Designing a minibinder against a tRNA-uridine aminocarboxypropyltransferase

This site posed a problem of mixed chemistry: aromatic rings lay among lysines on a helix, bordered by loops bearing acidic side chains and exposed backbone. A binder had to cover greasy surface while accommodating charges of both signs. The target was a tRNA-uridine aminocarboxypropyltransferase from Halobacteriovorax, and the binder was a 63-residue helical miniprotein.

Target sequence: MSREYCPKCEKALGGCICKYATEVANDSFITILRHPSEIKNIKGTAGILKLSLQRIRLIDSEIFEKDDVLLKDFENILIYPSESSCELTQMNFSKNKSYNFIFIDGTWKKAFKIFQLNSFLSEIPCIHLELERVSSYSKIRKQREGGFSTLEAVTEVLSFVDNTPLENLENNFKSFINDLSKFTDS

Starting binder: MDFSGLSDEELEEALAEAAKYMLENEEAWRVFEELFDLWFERSGGSYREYRYIAKRFFAARRQ

The two are predicted to dock like this:
Amino acid sequence: MSREYCPKCEKALGGCICKYATEVANDSFITILRHPSEIKNIKGTAGILKLSLQRIRLIDSEIFEKDDVLLKDFENILIYPSESSCELTQMNFSKNKSYNFIFIDGTWKKAFKIFQLNSFLSEIPCIHLELERVSSYSKIRKQREGGFSTLEAVTEVLSFVDNTPLENLENNFKSFINDLSKFTDS
Amino acid sequence: MDFSGLSDEELEEALAEAAKYMLENEEAWRVFEELFDLWFERSGGSYREYRYIAKRFFAARRQ
Repeated sequence: MSREYCPKCEKALGGCICKYATEVANDSFITILRHPSEIKNIKGTAGILKLSLQRIRLIDSEIFEKDDVLLKDFENILIYPSESSCELTQMNFSKNKSYNFIFIDGTWKKAFKIFQLNSFLSEIPCIHLELERVSSYSKIRKQREGGFSTLEAVTEVLSFVDNTPLENLENNFKSFINDLSKFTDS
Repeated sequence: MDFSGLSDEELEEALAEAAKYMLENEEAWRVFEELFDLWFERSGGSYREYRYIAKRFFAARRQ
């Protein structure tokens, strides 16, 4: 008998993430560039976002077409700590503009590889996050992997820019962390 | 290659140098990856440490 998969989230049934999804009506568009090595990662959070956000794209590759990533008539902004990036809280956002916030989902070395392989990413405005509090996610993906999850990064941006109501998604994320910690802390 | 004997400063220099060539071929990527993994182990790999070392990568690749 072959391994069974959830038809909606495409995870193995034992790792189904659908119960952590909740509908979010986000005003700013979210684009996630997911490194292929993250697709099967049970600790990955991009799938929860894909199932939850109304205005989201999740693209799996190392090399991307510019026209697949950048949205016409949007302010396209990369969320990545590049040399030219400005910190999120120092930025002003206009209600008269539509934003496409682009994230790279992968370890830091793989995100750096994606950034270098896709030169158009260095040609758009870039913002970095300075989240200095201890991340709940770091307990799941050991401190050595560093940083916040893709879900935490996306919710920070949506909260800051749009005041998007995220309480239900954040509660589901806490449940996700809690369920995973029962299998990873052993 | 065994990089475990490098001091922290030597490791950062080697990693920045490897960043110049990391896309040229699979061996160059593997060297970068091995040095990065060692740096990650030693530094703890926090977001702050990554931002610091990434500035070295960007500087090295401009040349």

Structures and outcomes alike were computed, by comparing predicted interfaces, and nothing was measured. Each step applied one or two swaps to the current lead, the best design up to that point. Below, residues numbered up to 63 belong to the binder, and those from 80 upward to the target.

Step 1. Swapping arginine 61 to valine, in the binder's third helix, left the ranking about the same. Arg61 had rested against the target's Phe112 and Gln116 and hydrogen-bonded to the latter, whereas the short valine only grazed them. That hydrogen bond apparently contributed little, and the starting design remained the current lead.

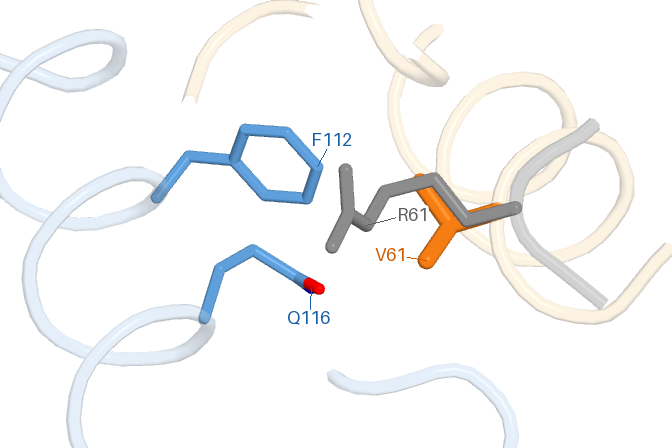
Arginine 61 to valine beside Phe112 and Gln116, with the old side chain gray, the new one orange and the target's residues blue. Only one of the repeated predictions is pictured each time, with dashes for its possible hydrogen bonds; a bond that most other predictions lack is treated as absent in the text.

Step 2. Glycine 44 to serine with tyrosine 50 to histidine came out far behind in the prediction. Loop position 44 made no lasting contact either way. In the third helix, Tyr50 had hydrogen-bonded to the target's Tyr80 and lain against Pro81 and Trp108; histidine kept only Trp108. A polar imidazole may have suited this hydrophobic patch poorly, or the loop may have needed glycine's flexibility. Neither swap was kept.

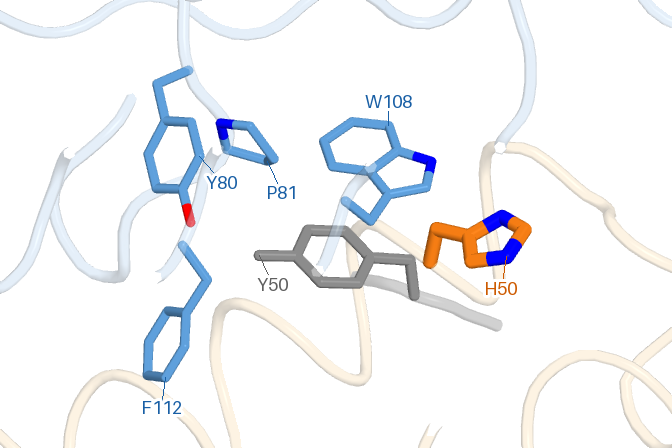
Tyrosine 50 to histidine, with the target's Tyr80, Pro81, Trp108 and Phe112.

Step 3. With glycine 45 to alanine, the modelled interaction got much weaker. This loop residue traded a backbone hydrogen bond with the target's Gly146 for one with Arg144, and the binder shifted, losing contacts with Lys113, Glu145 and Trp108. Glycine can adopt backbone angles that other residues resist, so even a methyl group plausibly disturbed the turn. Gly45 stayed.

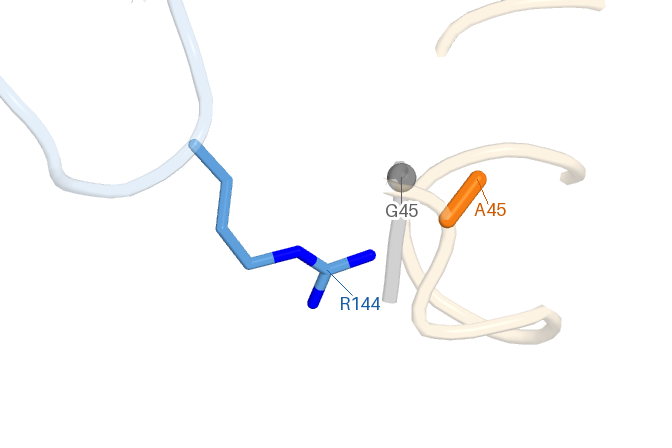
Glycine 45 to alanine near the target's Arg144, with the old binder laid onto the new pose.

Step 4. Changing arginine 51 to serine made the design rank worse. From the third helix, Arg51 had lain along the target's Pro81 and His128, hydrogen-bonding to His128 and forming a salt bridge with Glu130. Serine merely brushed Pro81. Losing both reach and charge was the likely cost, and arginine was retained.

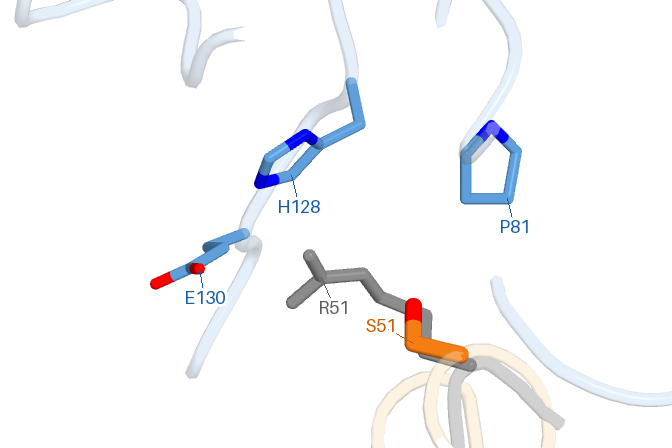
Arginine 51 to serine, with the target's Pro81, His128 and Glu130.

Step 5. Phenylalanine 58 to glutamate came out ahead in the prediction and became the current lead. The ring, on the third helix, had touched the target's Ser82, Glu83, Phe112 and Phe115. Glutamate gave up both phenylalanines but hydrogen-bonded to the backbone of Glu83, despite the like charge nearby. An exposed backbone NH makes a good partner for a carboxylate, which may have outweighed the repulsion. Elsewhere, Phe40 and Gly45 gained contact with Trp108, while Arg51 lost its salt bridge.

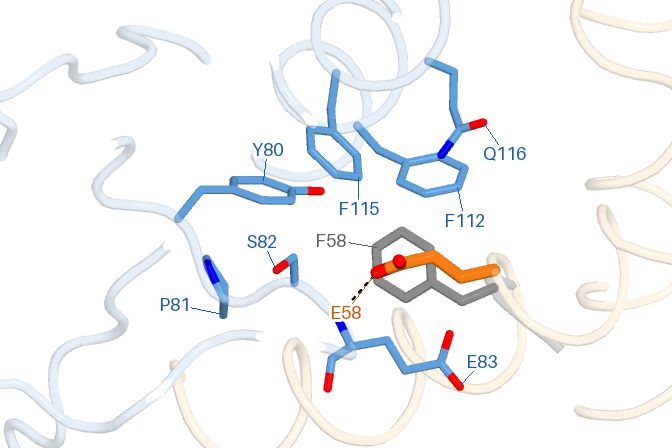
Phenylalanine 58 to glutamate, with the target's Ser82, Glu83, Phe112 and Phe115 among the residues drawn.

Step 6. Together, serine 46 to asparagine and alanine 54 to leucine were expected to enhance affinity, and both entered the current lead. Loop position 46 left the target's Gly146 and only skimmed Trp108. In the third helix, Ala54 had hardly reached Pro81, but leucine nestled against Tyr80, Pro81 and Phe112. Filling this hydrophobic gap seemed the likelier benefit, although neither swap was tested alone. Arg51 also recovered its salt bridge with Glu130.

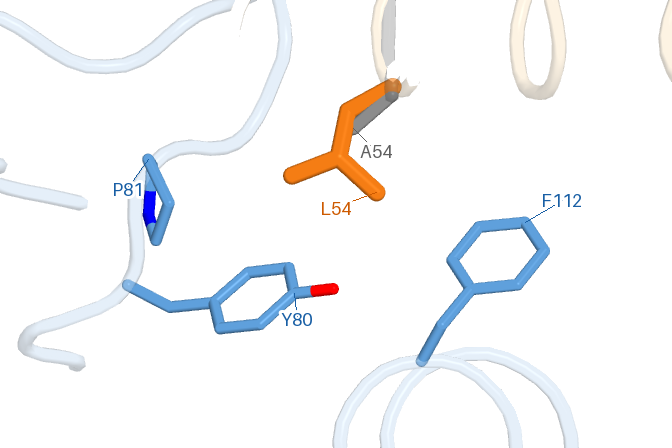
Alanine 54 to leucine, with the target's Tyr80, Pro81 and Phe112.

Step 7. The design carrying leucine 23 to arginine and tryptophan 29 to aspartate ranked far worse. At position 23, in the first helix, arginine kept the target's Gln116 and Leu117 but lost Lys113. In the second helix, Trp29 had covered Lys109 and Lys113, while aspartate formed a salt bridge with Lys113. Glu33 gained salt bridges too, yet exposed ion pairs apparently could not replace nonpolar packing along the lysines' carbon chains. Both swaps were dropped.

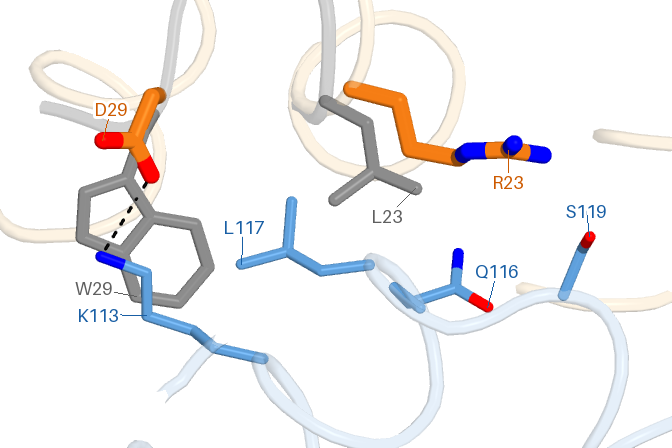
Leucine 23 to arginine and tryptophan 29 to aspartate near the target's Lys113, Gln116 and Leu117, with the old binder laid onto the new pose.

Step 8. Methionine 22 to glutamine plus glutamate 33 to aspartate was expected to reduce affinity sharply. In the first helix, glutamine retained methionine's contact with the target's Phe112 but lost Gln116. In the second, aspartate preserved the salt bridge with Lys109. A polar amide beside an aromatic ring may have been unfavorable, but these modest contact changes did not fully explain so large a drop. The current lead stood.

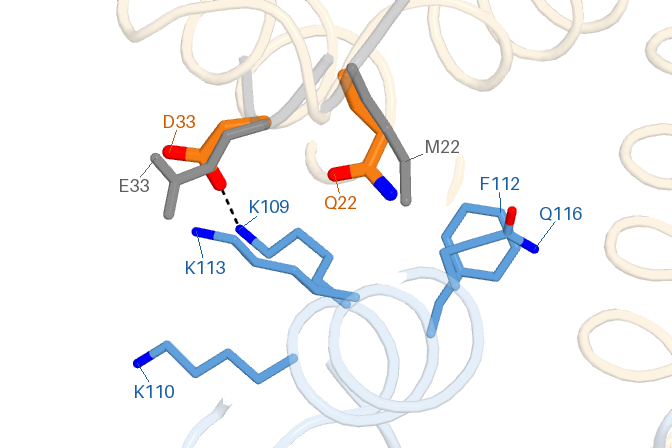
Methionine 22 to glutamine and glutamate 33 to aspartate, with the target's Lys109, Phe112, Lys113 and Gln116.

Step 9. After phenylalanine 36 to tyrosine and glutamate 58 to leucine, the modelled interaction got far weaker. Tyr36, in the second helix, touched the target's Trp108 and Lys109 as before. Leu58 reached Phe112 but lost Ser82 and could not hydrogen-bond to the Glu83 backbone. Tyr47 also lost its bond to the Leu129 backbone. Those missing bonds, or the added hydroxyl at 36, could have been responsible, and the pair was discarded.

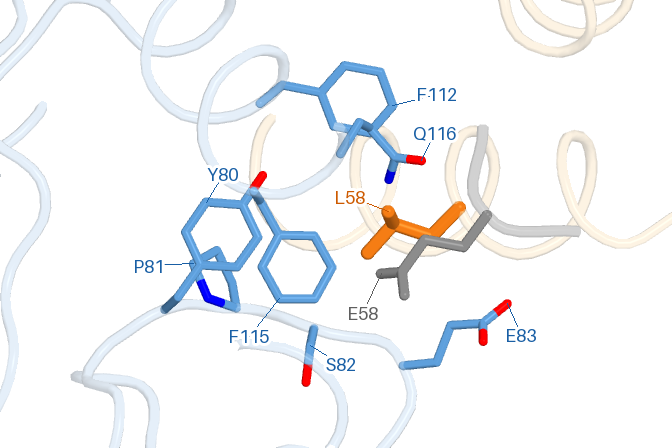
Glutamate 58 to leucine, with the target's Ser82, Glu83 and Phe112 among the residues drawn.

Step 10. Phenylalanine 32 to tyrosine and phenylalanine 40 to leucine, both in the second helix, left the predicted interaction essentially unchanged. Position 32 moved from the target's Phe112 to Lys109, hydrogen-bonding to its backbone. Leu40 kept Trp108 and added Arg144 and Glu145, while Tyr50 lost a bond to the Trp108 backbone. Gains and losses may have cancelled, and neither swap was carried forward.

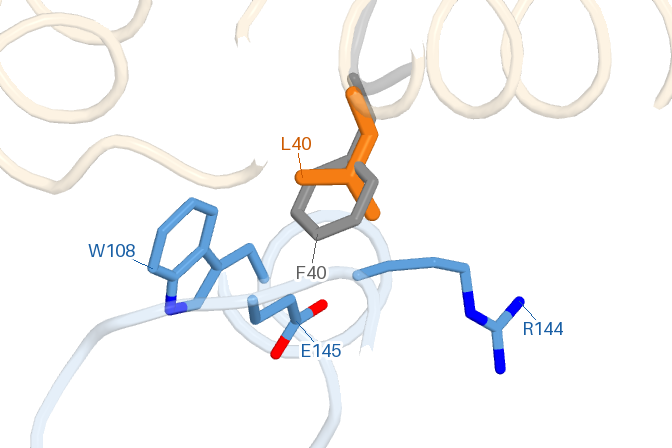
Phenylalanine 40 to leucine, with the target's Trp108, Arg144 and Glu145.

Step 11. Combining leucine 23 to glutamate with phenylalanine 32 to tryptophan put the design far behind in the prediction. Leu23 had fitted against the target's Lys113, Gln116 and Leu117; glutamate scarcely met the last two. Trp32 kept Phe112 and added Lys109, but Trp29 lost its contact with that lysine and Glu33 its salt bridge. A charge on a nonpolar patch and crowding by the larger ring were both plausible causes. Neither swap survived.

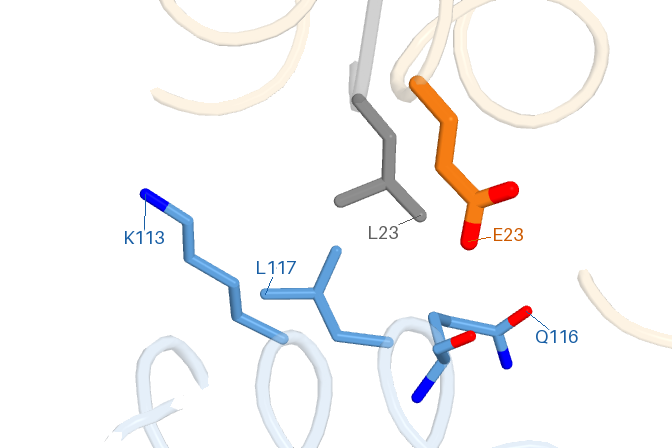
Leucine 23 to glutamate, with the target's Lys113, Gln116 and Leu117.

Step 12. Phenylalanine 40 to arginine with glutamate 58 to lysine ranked much worse and was set aside. Arg40 left the target's Trp108 for a hydrogen bond to the Lys142 backbone. Lys58 formed a salt bridge with Glu83 but lost Ser82 and the backbone hydrogen bond. Opposite charges look attractive, yet lysine cannot accept a bond from a backbone NH, which may have mattered more. Arg40 could also have contributed, given the basic residues around it.

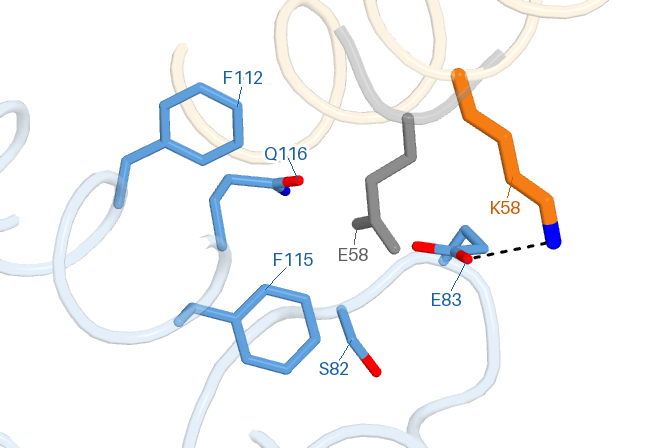
Glutamate 58 to lysine, with the target's Ser82, Glu83, Phe112, Phe115 and Gln116.

Step 13. Swapping phenylalanine 32 to leucine and tyrosine 50 to isoleucine gave roughly a tie with the current lead, which stayed. Leu32 fell out of contact with the target's Phe112. Ile50 kept Trp108 but lost Pro81 and the tyrosine's hydrogen bonds, while Tyr47 and Leu54 moved onto Trp108. Histidine had kept the same lone partner in step 2, so that earlier drop perhaps reflected its polarity or the accompanying loop swap, rather than the missing Tyr80 bond.

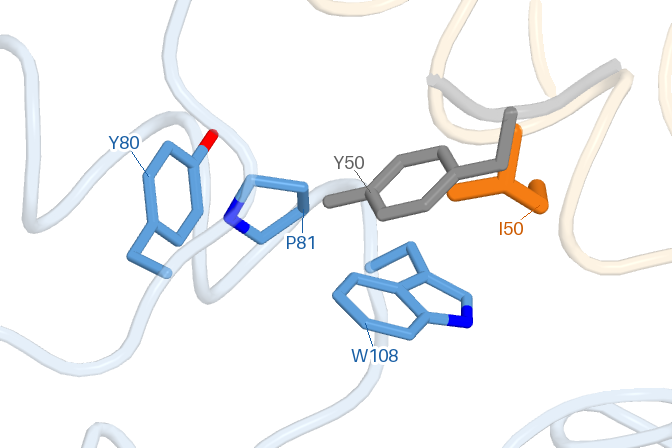
Tyrosine 50 to isoleucine, with the target's Tyr80, Pro81 and Trp108.

Step 14. With phenylalanine 40 to glutamate and phenylalanine 57 to methionine, the modelled interaction got stronger, and this design became the current lead. Glu40 gave up the target's Trp108 and found no lasting partner. Met57, in the third helix, lay against Phe112 as the ring had. Meanwhile Tyr47 gained Trp108 and Phe148, and Leu54 traded Pro81 for Trp108. Removing two rigid rings may have let these neighbors settle better, though the credit could not be divided between the swaps.

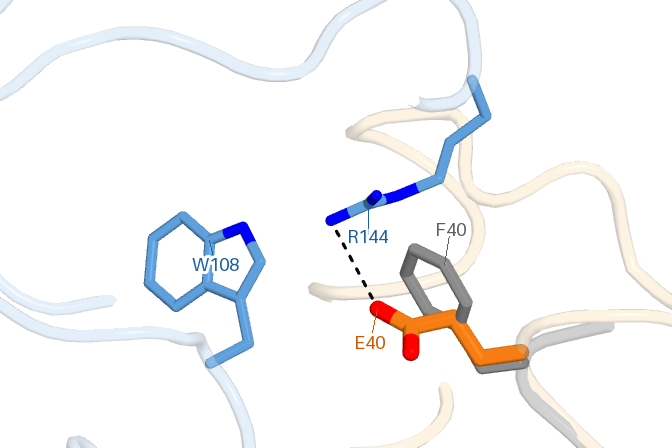
Phenylalanine 40 to glutamate, with the target's Trp108 and Arg144.

Step 15. Arginine 62 to glutamine made no appreciable difference in the prediction and was not adopted. The salt bridge from the end of the third helix to the target's Glu83 dwindled to a glancing contact, while the backbone of Ala59 gained a hydrogen bond to Glu83. Either that bond compensated or the exposed ion pair had been worth little.

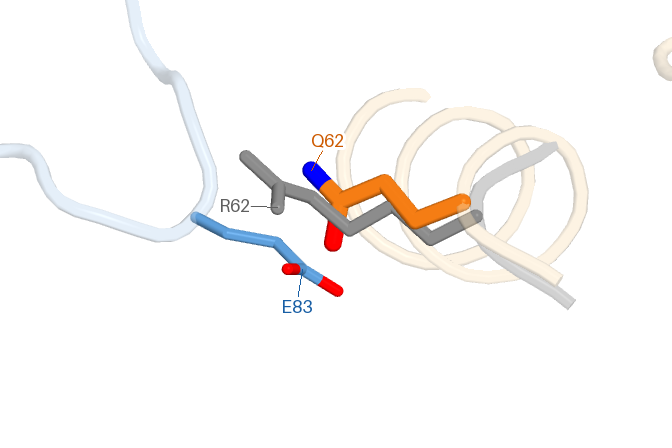
Arginine 62 to glutamine, with the target's Glu83.

Step 16. Leucine 23 to alanine alongside arginine 51 to tryptophan was expected to reduce affinity greatly. Alanine lost the target's Lys113 and Gln116 and hardly reached Leu117. Trp51 spread over Pro81, His128 and Glu130 but could form no salt bridge. Both positions had featured in earlier setbacks, so lost packing at 23 and lost charge at 51 may each have contributed. The current lead was unchanged.

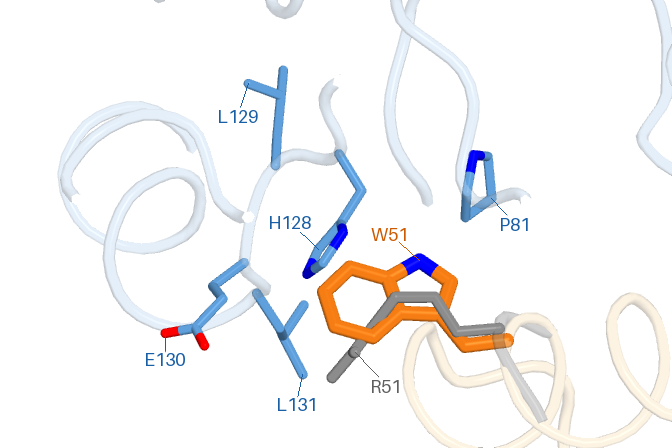
Arginine 51 to tryptophan, with the target's Pro81, His128, Leu129, Glu130 and Leu131.

Step 17. Methionine 57 to leucine with glutamate 58 to leucine came out behind in the prediction and was not kept. Leu57 still touched the target's Phe112. Leu58 retained Ser82, Glu83 and Phe115 and added Phe112, but lacked the backbone hydrogen bond. As in step 9, extra hydrophobic contact apparently did not replace that bond, although the swap at 57 could have shared the blame.

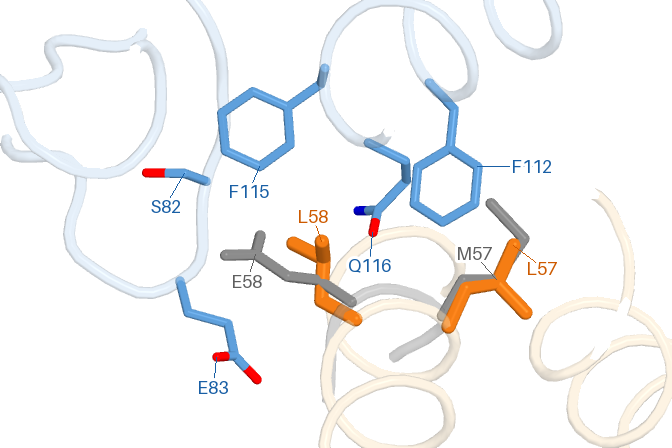
Methionine 57 to leucine and glutamate 58 to leucine, with the target's Ser82, Glu83, Phe112, Phe115 and Gln116.

The best design overall came from step 14. It carried Glu40, Asn46, Leu54, Met57 and Glu58, ranked far better than the start, and had a confidently predicted interface.

Final binder: MDFSGLSDEELEEALAEAAKYMLENEEAWRVFEELFDLWEERSGGNYREYRYILKRMEAARRQ

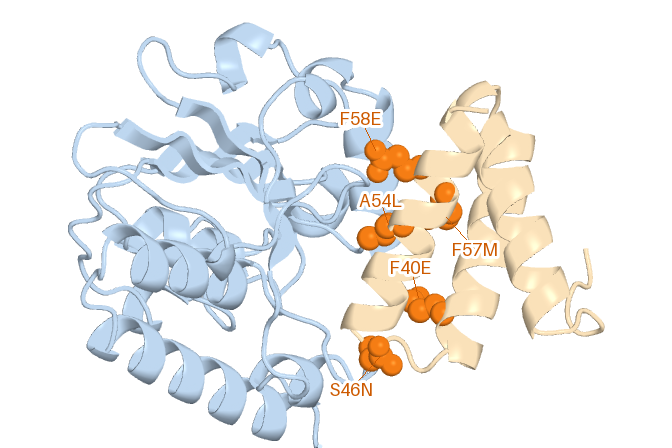
The final complex, with the target pale blue, the binder pale orange and the side chains that differ from the start as orange spheres.

The predictions favored nonpolar cover for the target's helix from Trp108 to Leu117. The binder's Met22, Leu54 and Met57 met Phe112, Leu23 reached Leu117, and Trp29 and Phe36 lay against the lysines, with Glu33 and Asp37 pairing with Lys109. Tyr47 and a largely nonpolar side chain at 50 covered Trp108. Around this core, the predictions favored glycine at 45, arginine at 51 facing Pro81 and Glu130, and glutamate at 58 bonding to the Glu83 backbone. Positions 32 and 40 accepted some variation, and the arginines at 61 and 62 were individually replaceable.

The changes to avoid, by these predictions, were alanine at 45 and serine at 51 and, less certainly because they came in pairs, charged or tiny side chains at 23, polar ones at 22 and 29, and leucine or lysine at 58. New salt bridges did not rescue designs that gave up nonpolar packing or the hydrogen bond to the Glu83 backbone.